The target is a nuclear transport factor 2 family protein from an Acidobacteriota bacterium.

Target sequence: MNEQKNTETARRAYDLFKAGDIESLMGLYTDDASWESPKTENVAHSGKRKGKQQMLEFMSLVGEHSENIHFEPRETIAQGNKVVVLGDYRWRIPATGKEYESDFVHVCTFNDDGKITSFKEYLDTAAARDAYTASAQAA

Starting minibinder: MFFFFFDDDDDNKVRNLIRNLRILEYMQKYYAENPEEADPEGIIALAQTIELLNRVEPKLRRKLARRRR

Modelled complex:
Amino acid sequence: MNEQKNTETARRAYDLFKAGDIESLMGLYTDDASWESPKTENVAHSGKRKGKQQMLEFMSLVGEHSENIHFEPRETIAQGNKVVVLGDYRWRIPATGKEYESDFVHVCTFNDDGKITSFKEYLDTAAARDAYTASAQAA
Amino acid sequence: MFFFFFDDDDDNKVRNLIRNLRILEYMQKYYAENPEEADPEGIIALAQTIELLNRVEPKLRRKLARRRR
């Protein structure tokens, strides 16, 4: 029962992000939710964050340093209090002029009230690092 | 006759810029409600960036809407 509702919430988060409805998006999370992307060299937004202030910092760094070309959450798998979203995205990094594509996995954990308490991303960190790293020939 | 090549890249740039503006506006609201977490120099920079983007944002939205026709 909570699995279906949590899946709808996880998918709605992507729609809200794409639409730029940040107020509704932030409302899906608890105030102390954790937010993690693998720590990656030259990727300023990477690492662990906790709380809404640090989640907003994550989003602002992504917006400052990258441009989304596409963002496609394809599949969801729900079990217990977790929803796993599998998809892919492509980003351009203006500072280097490079782009990268990656499959991603997002693990969202929910509380009994249907709020997200943690978000953890897995992606091709080598592709991200290479895109964020300047090339002498591209410069 | 060739059709003009629509540049999907420009549409993505507009969507990204608008979303970034919304994130910054939310941050500004958040710090107004949570002043103990605010950095005064950061608040000034945030307000300046928001003002700049707001000047450009309506023109960009009209560009995007026109291309959807």
């Amino acid at each position: 029962m909570n699995e279906q509702k949590n899946t709808e919430t996880a998918r709605r988060a992507y729609d809200l992000f794409k639409a730029g409805d940040i107020e509704s998006l932030m409302g899906l999370y608890t105030d102390d939710a954790s937010w993690e992307s693998p720590k990656t060299e030259n990727v300023a937004h990477s690492g662990k964050r906790k709380g809404k202030q640090q989640m907003l910092e994550f989003m602002s760094l992504v917006g400052e340093h990258s441009e989304n070309i596409h963002f496609e959450p394809r599949e969801t798998i729900a079990q217990g209090n977790k929803v796993v979203v599998l998809g892919d995205y492509r980003w351009r990094i203006p500072a280097t002029g490079k782009e990268y594509e990656s499959d991603f996995v997002h693990v969202c954990t929910f509380n009994d009230d249907g709020k997200i308490t943690s978000f953890k991303e897995y992606l091709d960190t080598a592709a991200a690092r290479d895109a964020y790293t300047a090339s002498a020939q591209a410069a | 006759m060739f059709f003009f090549f629509f540049d999907d890249d420009d549409d993505n740039k507009v969507r990204n810029l608008i979303r970034n503006l919304r994130i910054l506006e939310y941050m500004q609201k958040y710090y107004a409600e949570n002043p103990e977490e605010a950095d005064p120099e950061g608040i000034i920079a945030l307000a300046q960036t928001i003002e700049l983007l707001n000047r450009v944002e309506p023109k960009l939205r009209r560009k995007l809407a026109r291309r959807r026709r």

All structures and binding effects described here are computed, not measured.

## Step 1: Tyr26 and Tyr31

The binder's first helix receives arginine in place of Tyr26 and asparagine in place of Tyr31. Tyr26 rests against the target's Ile22, Glu23, Met26 and Leu56, while Tyr31 hydrogen-bonds to its Gln53. The pair is predicted to weaken binding and is dropped. The variant cannot be placed reliably on the target. Arginine may suit the largely nonpolar patch poorly, and asparagine may fall short of Gln53, but their effects cannot be separated.

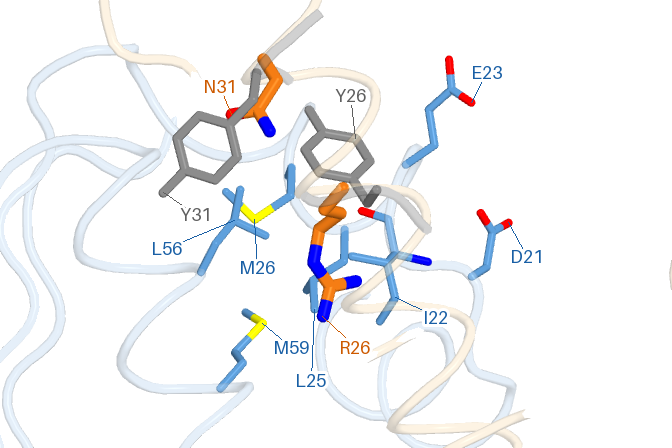
Arginine in place of Tyr26 and asparagine in place of Tyr31, overlaid on the earlier complex, with old side chains gray, new ones orange and target residues, including Ile22, Met26 and Leu56, blue. Throughout, dashed lines are the polar contacts of just the one model drawn; only those that persist from model to model count as bonds in the text.

## Step 2: Asp8

This step puts leucine in place of Asp8, a binder loop residue with no lasting target contact. Predicted binding is essentially unchanged, and the starting design stays. Leucine also finds no partner, which probably explains why the change in chemistry matters so little.

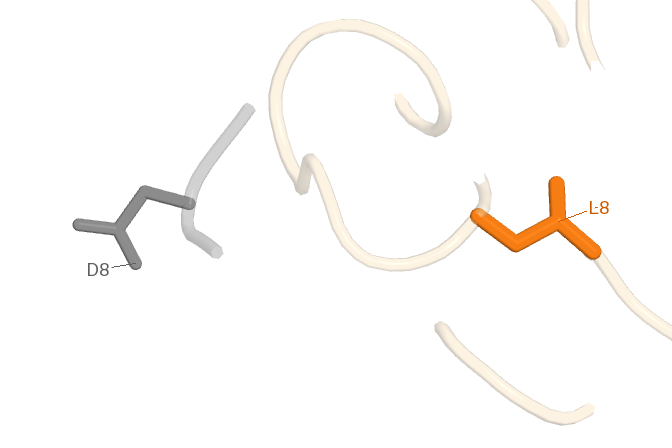
Leucine in place of Asp8, with the old binder overlaid on the new complex and no target residue near enough to draw.

## Step 3: Lys29

The mutation is asparagine in place of Lys29, which forms a salt bridge from the binder's first helix to the target's Glu23. It is expected to hurt and is set aside. No clear binding arrangement emerges, plausibly because a short, neutral amide cannot replace the charge pairing.

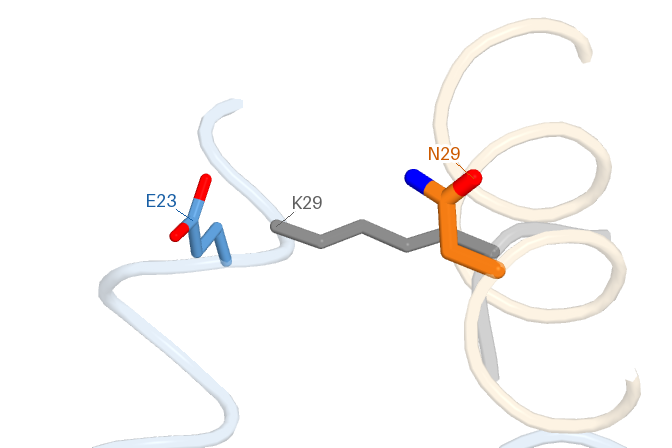
Asparagine in place of Lys29, beside the target's Glu23.

## Step 4: Ile23

The first helix takes tryptophan in place of Ile23, which lies against the target's Ile22, Met59 and Ser60. The prediction is weaker binding, so isoleucine stays. The variant's position is uncertain. Both side chains are hydrophobic, but the broad indole ring may be too large for this space.

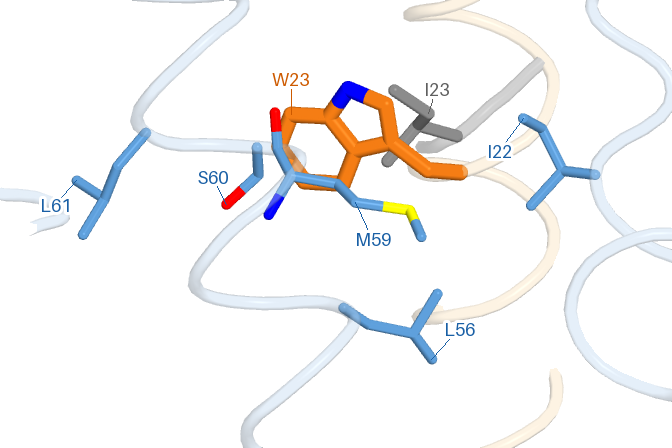
Tryptophan in place of Ile23, overlaid on the earlier complex near the target's Ile22, Leu56, Met59 and Ser60.

## Step 5: Arg22 and Lys29

The binder gets glutamine in place of Arg22, which touches the target's Gly20, and alanine in place of Lys29, the partner of its Glu23. Together they are expected to hurt, and neither is kept. No dependable complex is obtained. Losing the salt bridge could suffice, as step 3 suggests, so glutamine's own effect is unknown.

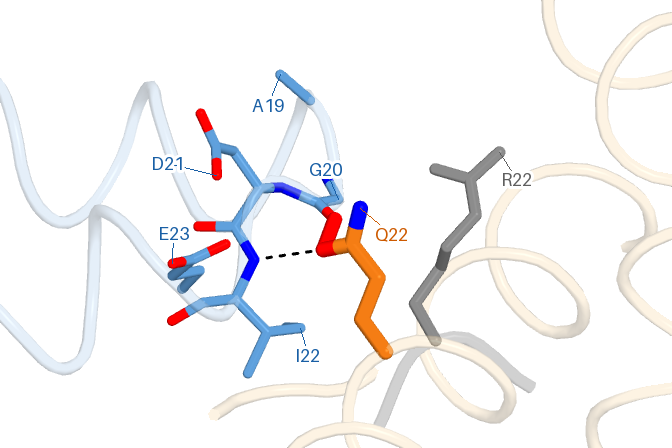
Glutamine in place of Arg22, near the target's Ala19, Gly20 and Ile22.

## Step 6: Asn12 and Arg22

The first helix now has isoleucine in place of Asn12 and histidine in place of Arg22. Asn12 only grazes the target's Asn68 and Ile69, and Arg22 leans on its Gly20. The combination is predicted to strengthen binding and becomes the best design so far. Ile12 settles against the target's Ile69, a natural hydrophobic pairing, and His22 hydrogen-bonds to the backbone of Gly20. Either or both could account for the gain.

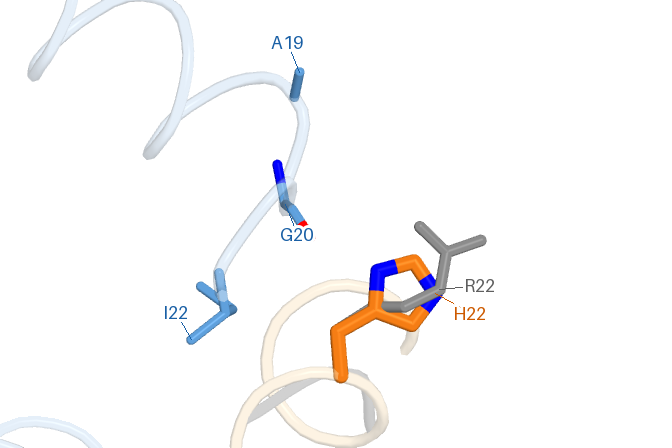
Histidine in place of Arg22, with the target's Ala19, Gly20 and Ile22.

## Step 7: Tyr26

Here the only mutation is leucine in place of Tyr26, the binder ring covering the target's Ile22, Glu23, Met26 and Leu56. It is predicted to weaken binding greatly and is discarded. The variant has no well-defined position on the target. Hydrophobicity alone seems insufficient, and the patch probably needs the reach and flat face of a ring.

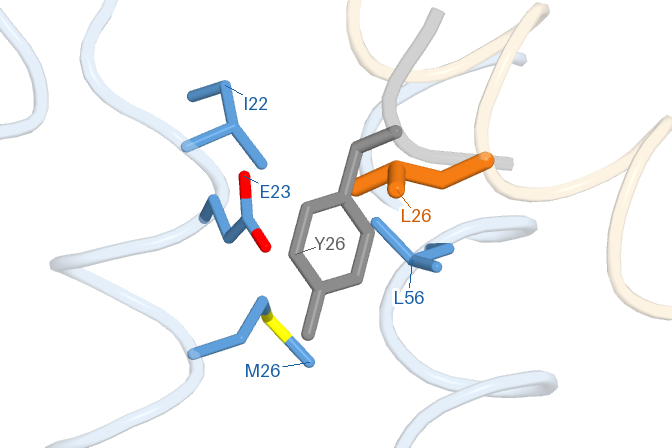
Leucine in place of Tyr26, facing the target's Ile22, Glu23, Met26 and Leu56.

## Step 8: Met27

Next comes alanine in place of Met27, a first-helix residue touching the target's Leu56. This is expected to hurt, and methionine remains. The modelled binder shifts to a different arrangement, with Ala27 against the target's Tyr122. A methyl group may be too small to hold the helix at Leu56.

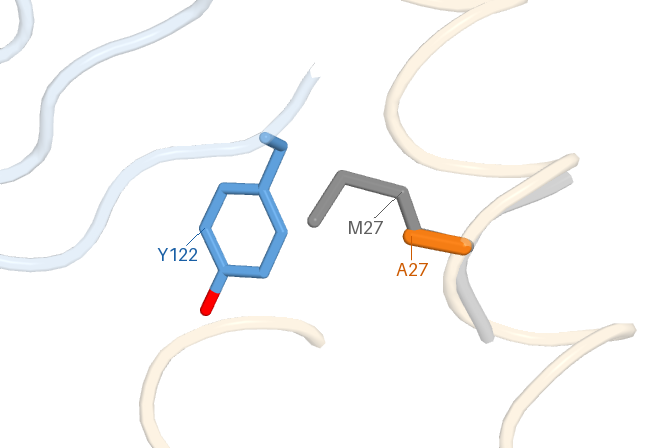
Alanine in place of Met27, near the target's Tyr122, with the old binder overlaid on the new complex.

## Step 9: Tyr30

The binder carries methionine in place of Tyr30, which meets the target's Gln53 and Leu56. Little change in binding is predicted, and the best design so far stands. Met30 keeps these contacts and reaches the target's Lys52, but the binder's Tyr31 loses its hydrogen bond to Gln53. Gain and loss may cancel, and a ring appears dispensable here.

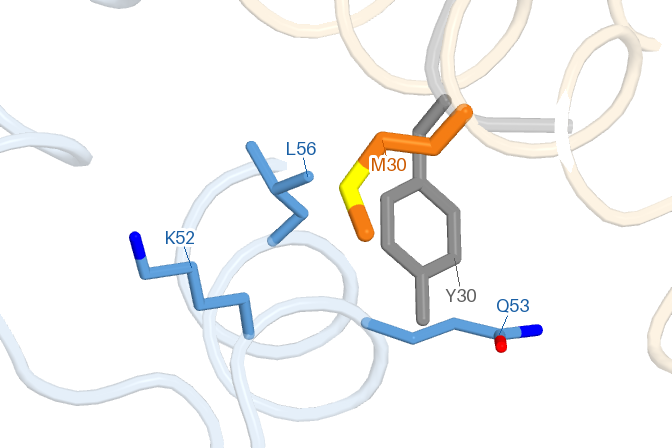
Methionine in place of Tyr30, with the target's Lys52, Gln53 and Leu56.

## Step 10: Asn16 and Tyr31

This step combines serine in place of Asn16 with methionine in place of Tyr31. The binder's Asn16 lies along the target's Glu67 and Asn68, hydrogen-bonding to the latter's backbone, while Tyr31 bonds to its Gln53. The pair is expected to hurt badly and is not retained. The complex can no longer be modelled with confidence. Serine is shorter than asparagine and methionine has no hydroxyl, so polar anchors at both ends of the contact may be lost, though their shares are unknown.

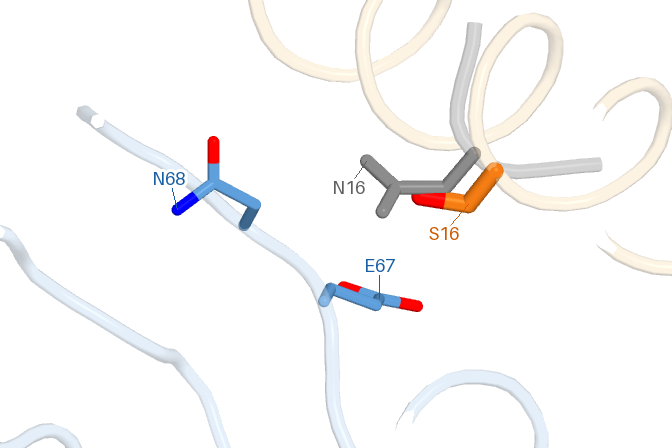
Serine in place of Asn16, beside the target's Glu67 and Asn68.

## Step 11: Arg19 and Tyr26

The mutations are tyrosine in place of Arg19, which touches the target's Phe17 and Gly20, and phenylalanine in place of Tyr26, on the patch around its Met26. They are predicted to weaken binding and are dropped. Tyr19 contacts the target's Phe17, Ile22, Met59 and Gly63 and hydrogen-bonds to the Met59 backbone. However, Phe26 misses the target's Met26, and the binder's Asn16 no longer nestles against Asn68. These losses may outweigh the new contacts, but neither mutation can be singled out.

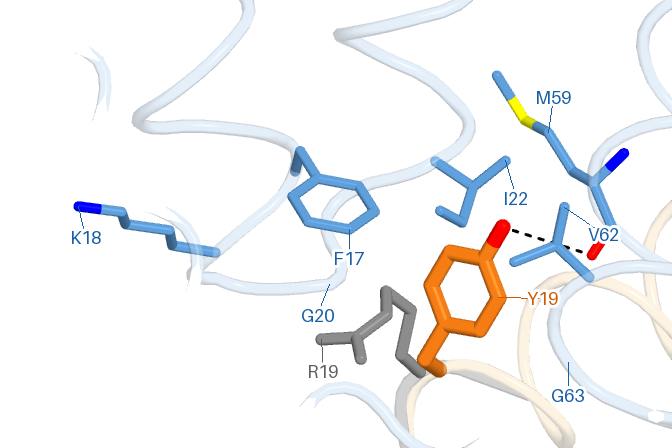
Tyrosine in place of Arg19, among target residues including Phe17, Ile22, Met59 and Gly63.

## Step 12: Asn20 and Tyr26

The first helix receives arginine in place of Asn20, which hydrogen-bonds to the backbone of the target's Gly63, and isoleucine in place of Tyr26, on the patch around its Ile22 and Leu56. Weaker binding is predicted, so both are left behind. The variant's placement is unresolved. Losing the ring could explain this, as in step 7, although arginine may also be too long for the close approach to Gly63.

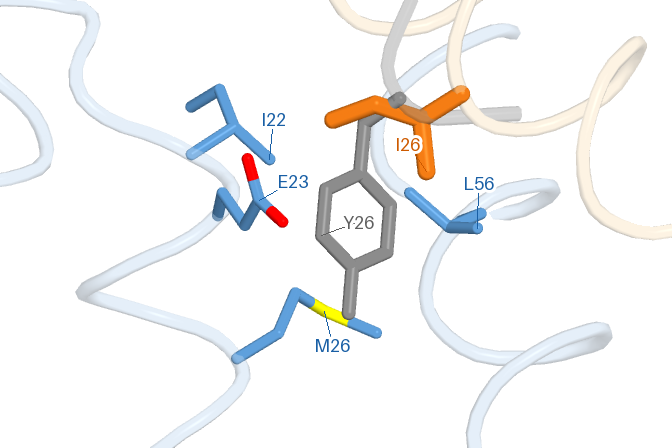
Isoleucine in place of Tyr26, facing the target's Ile22, Glu23, Met26 and Leu56.

## Step 13: His22

The binder takes lysine in place of His22, which hydrogen-bonds to the backbone of the target's Gly20. The mutation is expected to help and is carried forward. Lys22 lies against Gly20 and bonds to the backbone of the target's Ala19, while the binder's Arg19 loses touch with Gly20. A flexible chain ending in an amine may reach a backbone carbonyl at this turn more comfortably than a ring does.

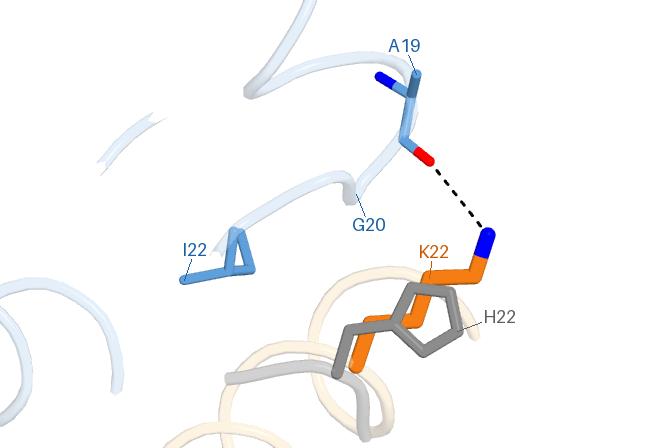
Lysine in place of His22, with the target's Ala19, Gly20 and Ile22.

## Step 14: Thr49

In the binder's second helix, this step puts lysine in place of Thr49, which has no persistent target contact. It is predicted to strengthen binding and joins the best design so far. Lys49 forms a salt bridge with the target's Glu64, and its length and charge probably let this helix engage an acid beyond threonine's reach.

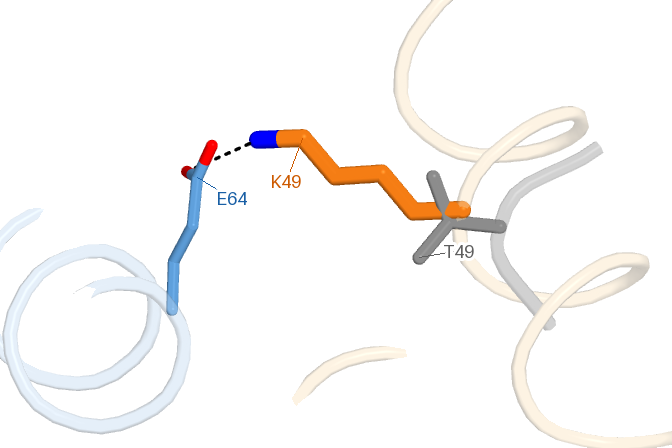
Lysine in place of Thr49, beside the target's Glu64.

## Step 15: Phe3 and Met27

The binder has aspartate in place of Phe3, a loop residue without steady target contact, and phenylalanine in place of Met27, which now touches the target's Leu56 and Ser60. The pair is expected to help, and both are kept. Asp3 remains unengaged, while Phe27 spreads across the target's Gln53, Leu56, Glu57 and Ser60, and the binder's Ile23 gives up Ser60. Broader coverage by the ring is a plausible cause, but a contribution from Asp3 cannot be excluded.

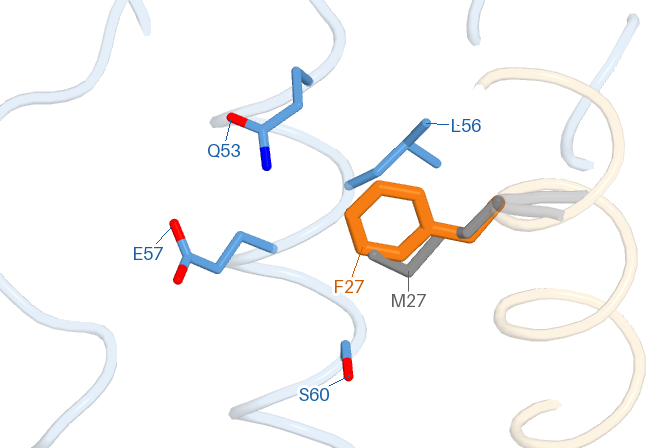
Phenylalanine in place of Met27, against the target's Gln53, Leu56, Glu57 and Ser60.

## Step 16: Phe27

The mutation is valine in place of Phe27, the binder ring spanning the target's helix from Gln53 to Ser60. It is predicted to weaken binding, so phenylalanine stays. Val27 reaches only Leu56, while the binder's Tyr26 and Tyr30 lose contact with the target's Met26 and Lys52, respectively. As with alanine, a small side chain seems unable to seat this part of the helix.

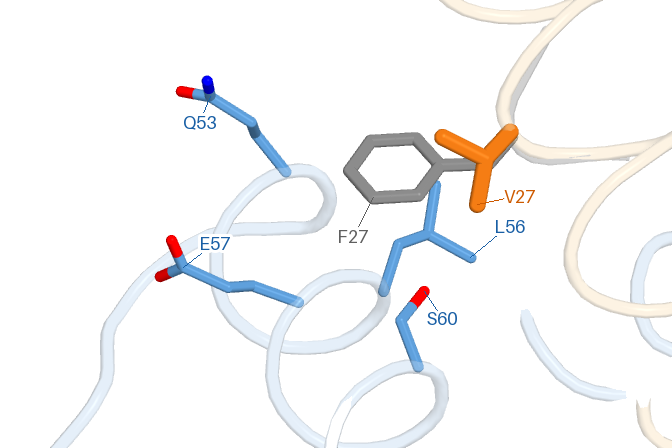
Valine in place of Phe27, with the target's Gln53, Leu56, Glu57 and Ser60.

## What the predictions favor

The best design overall comes from step 15 and carries Asp3, Ile12, Lys22, Phe27 and Lys49. Its interface is modelled with confidence, and it is predicted to bind far better than the starting design.

Final sequence: MFDFFFDDDDDIKVRNLIRNLKILEYFQKYYAENPEEADPEGIIALAQKIELLNRVEPKLRRKLARRRR

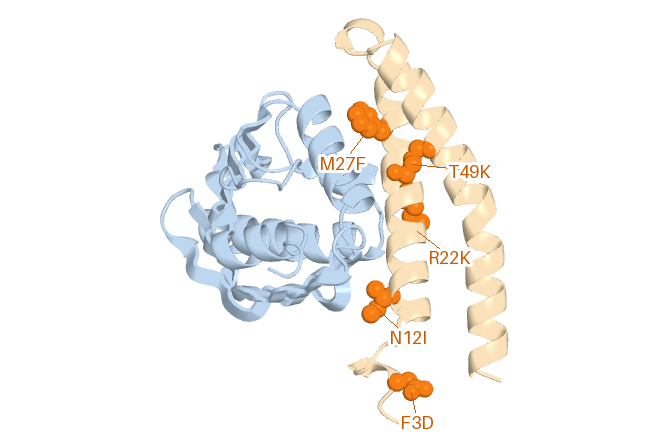
The final complex, with the target pale blue, the binder pale orange and side chains that differ from the start as orange spheres.

The predictions favor a binder helix with a nonpolar center fitted to the target's Ile22, Met26, Leu56 and Met59. That means isoleucine rather than tryptophan at binder position 23, tyrosine at 26 and a large side chain such as phenylalanine at 27. Position 30 accepts tyrosine or methionine.

Around this center, they favor binder lysines: Lys22 at the target's backbone near Ala19, Lys29 opposite its Glu23 and Lys49 opposite its Glu64. The binder's Asn16, Asn20 and Tyr31 supply hydrogen bonds, and its Ile12 meets the target's Ile69, though these positions were changed only in combinations.

The changes to avoid are losing the ring at binder position 26, shrinking 27, overfilling 23 and removing the charge at 29.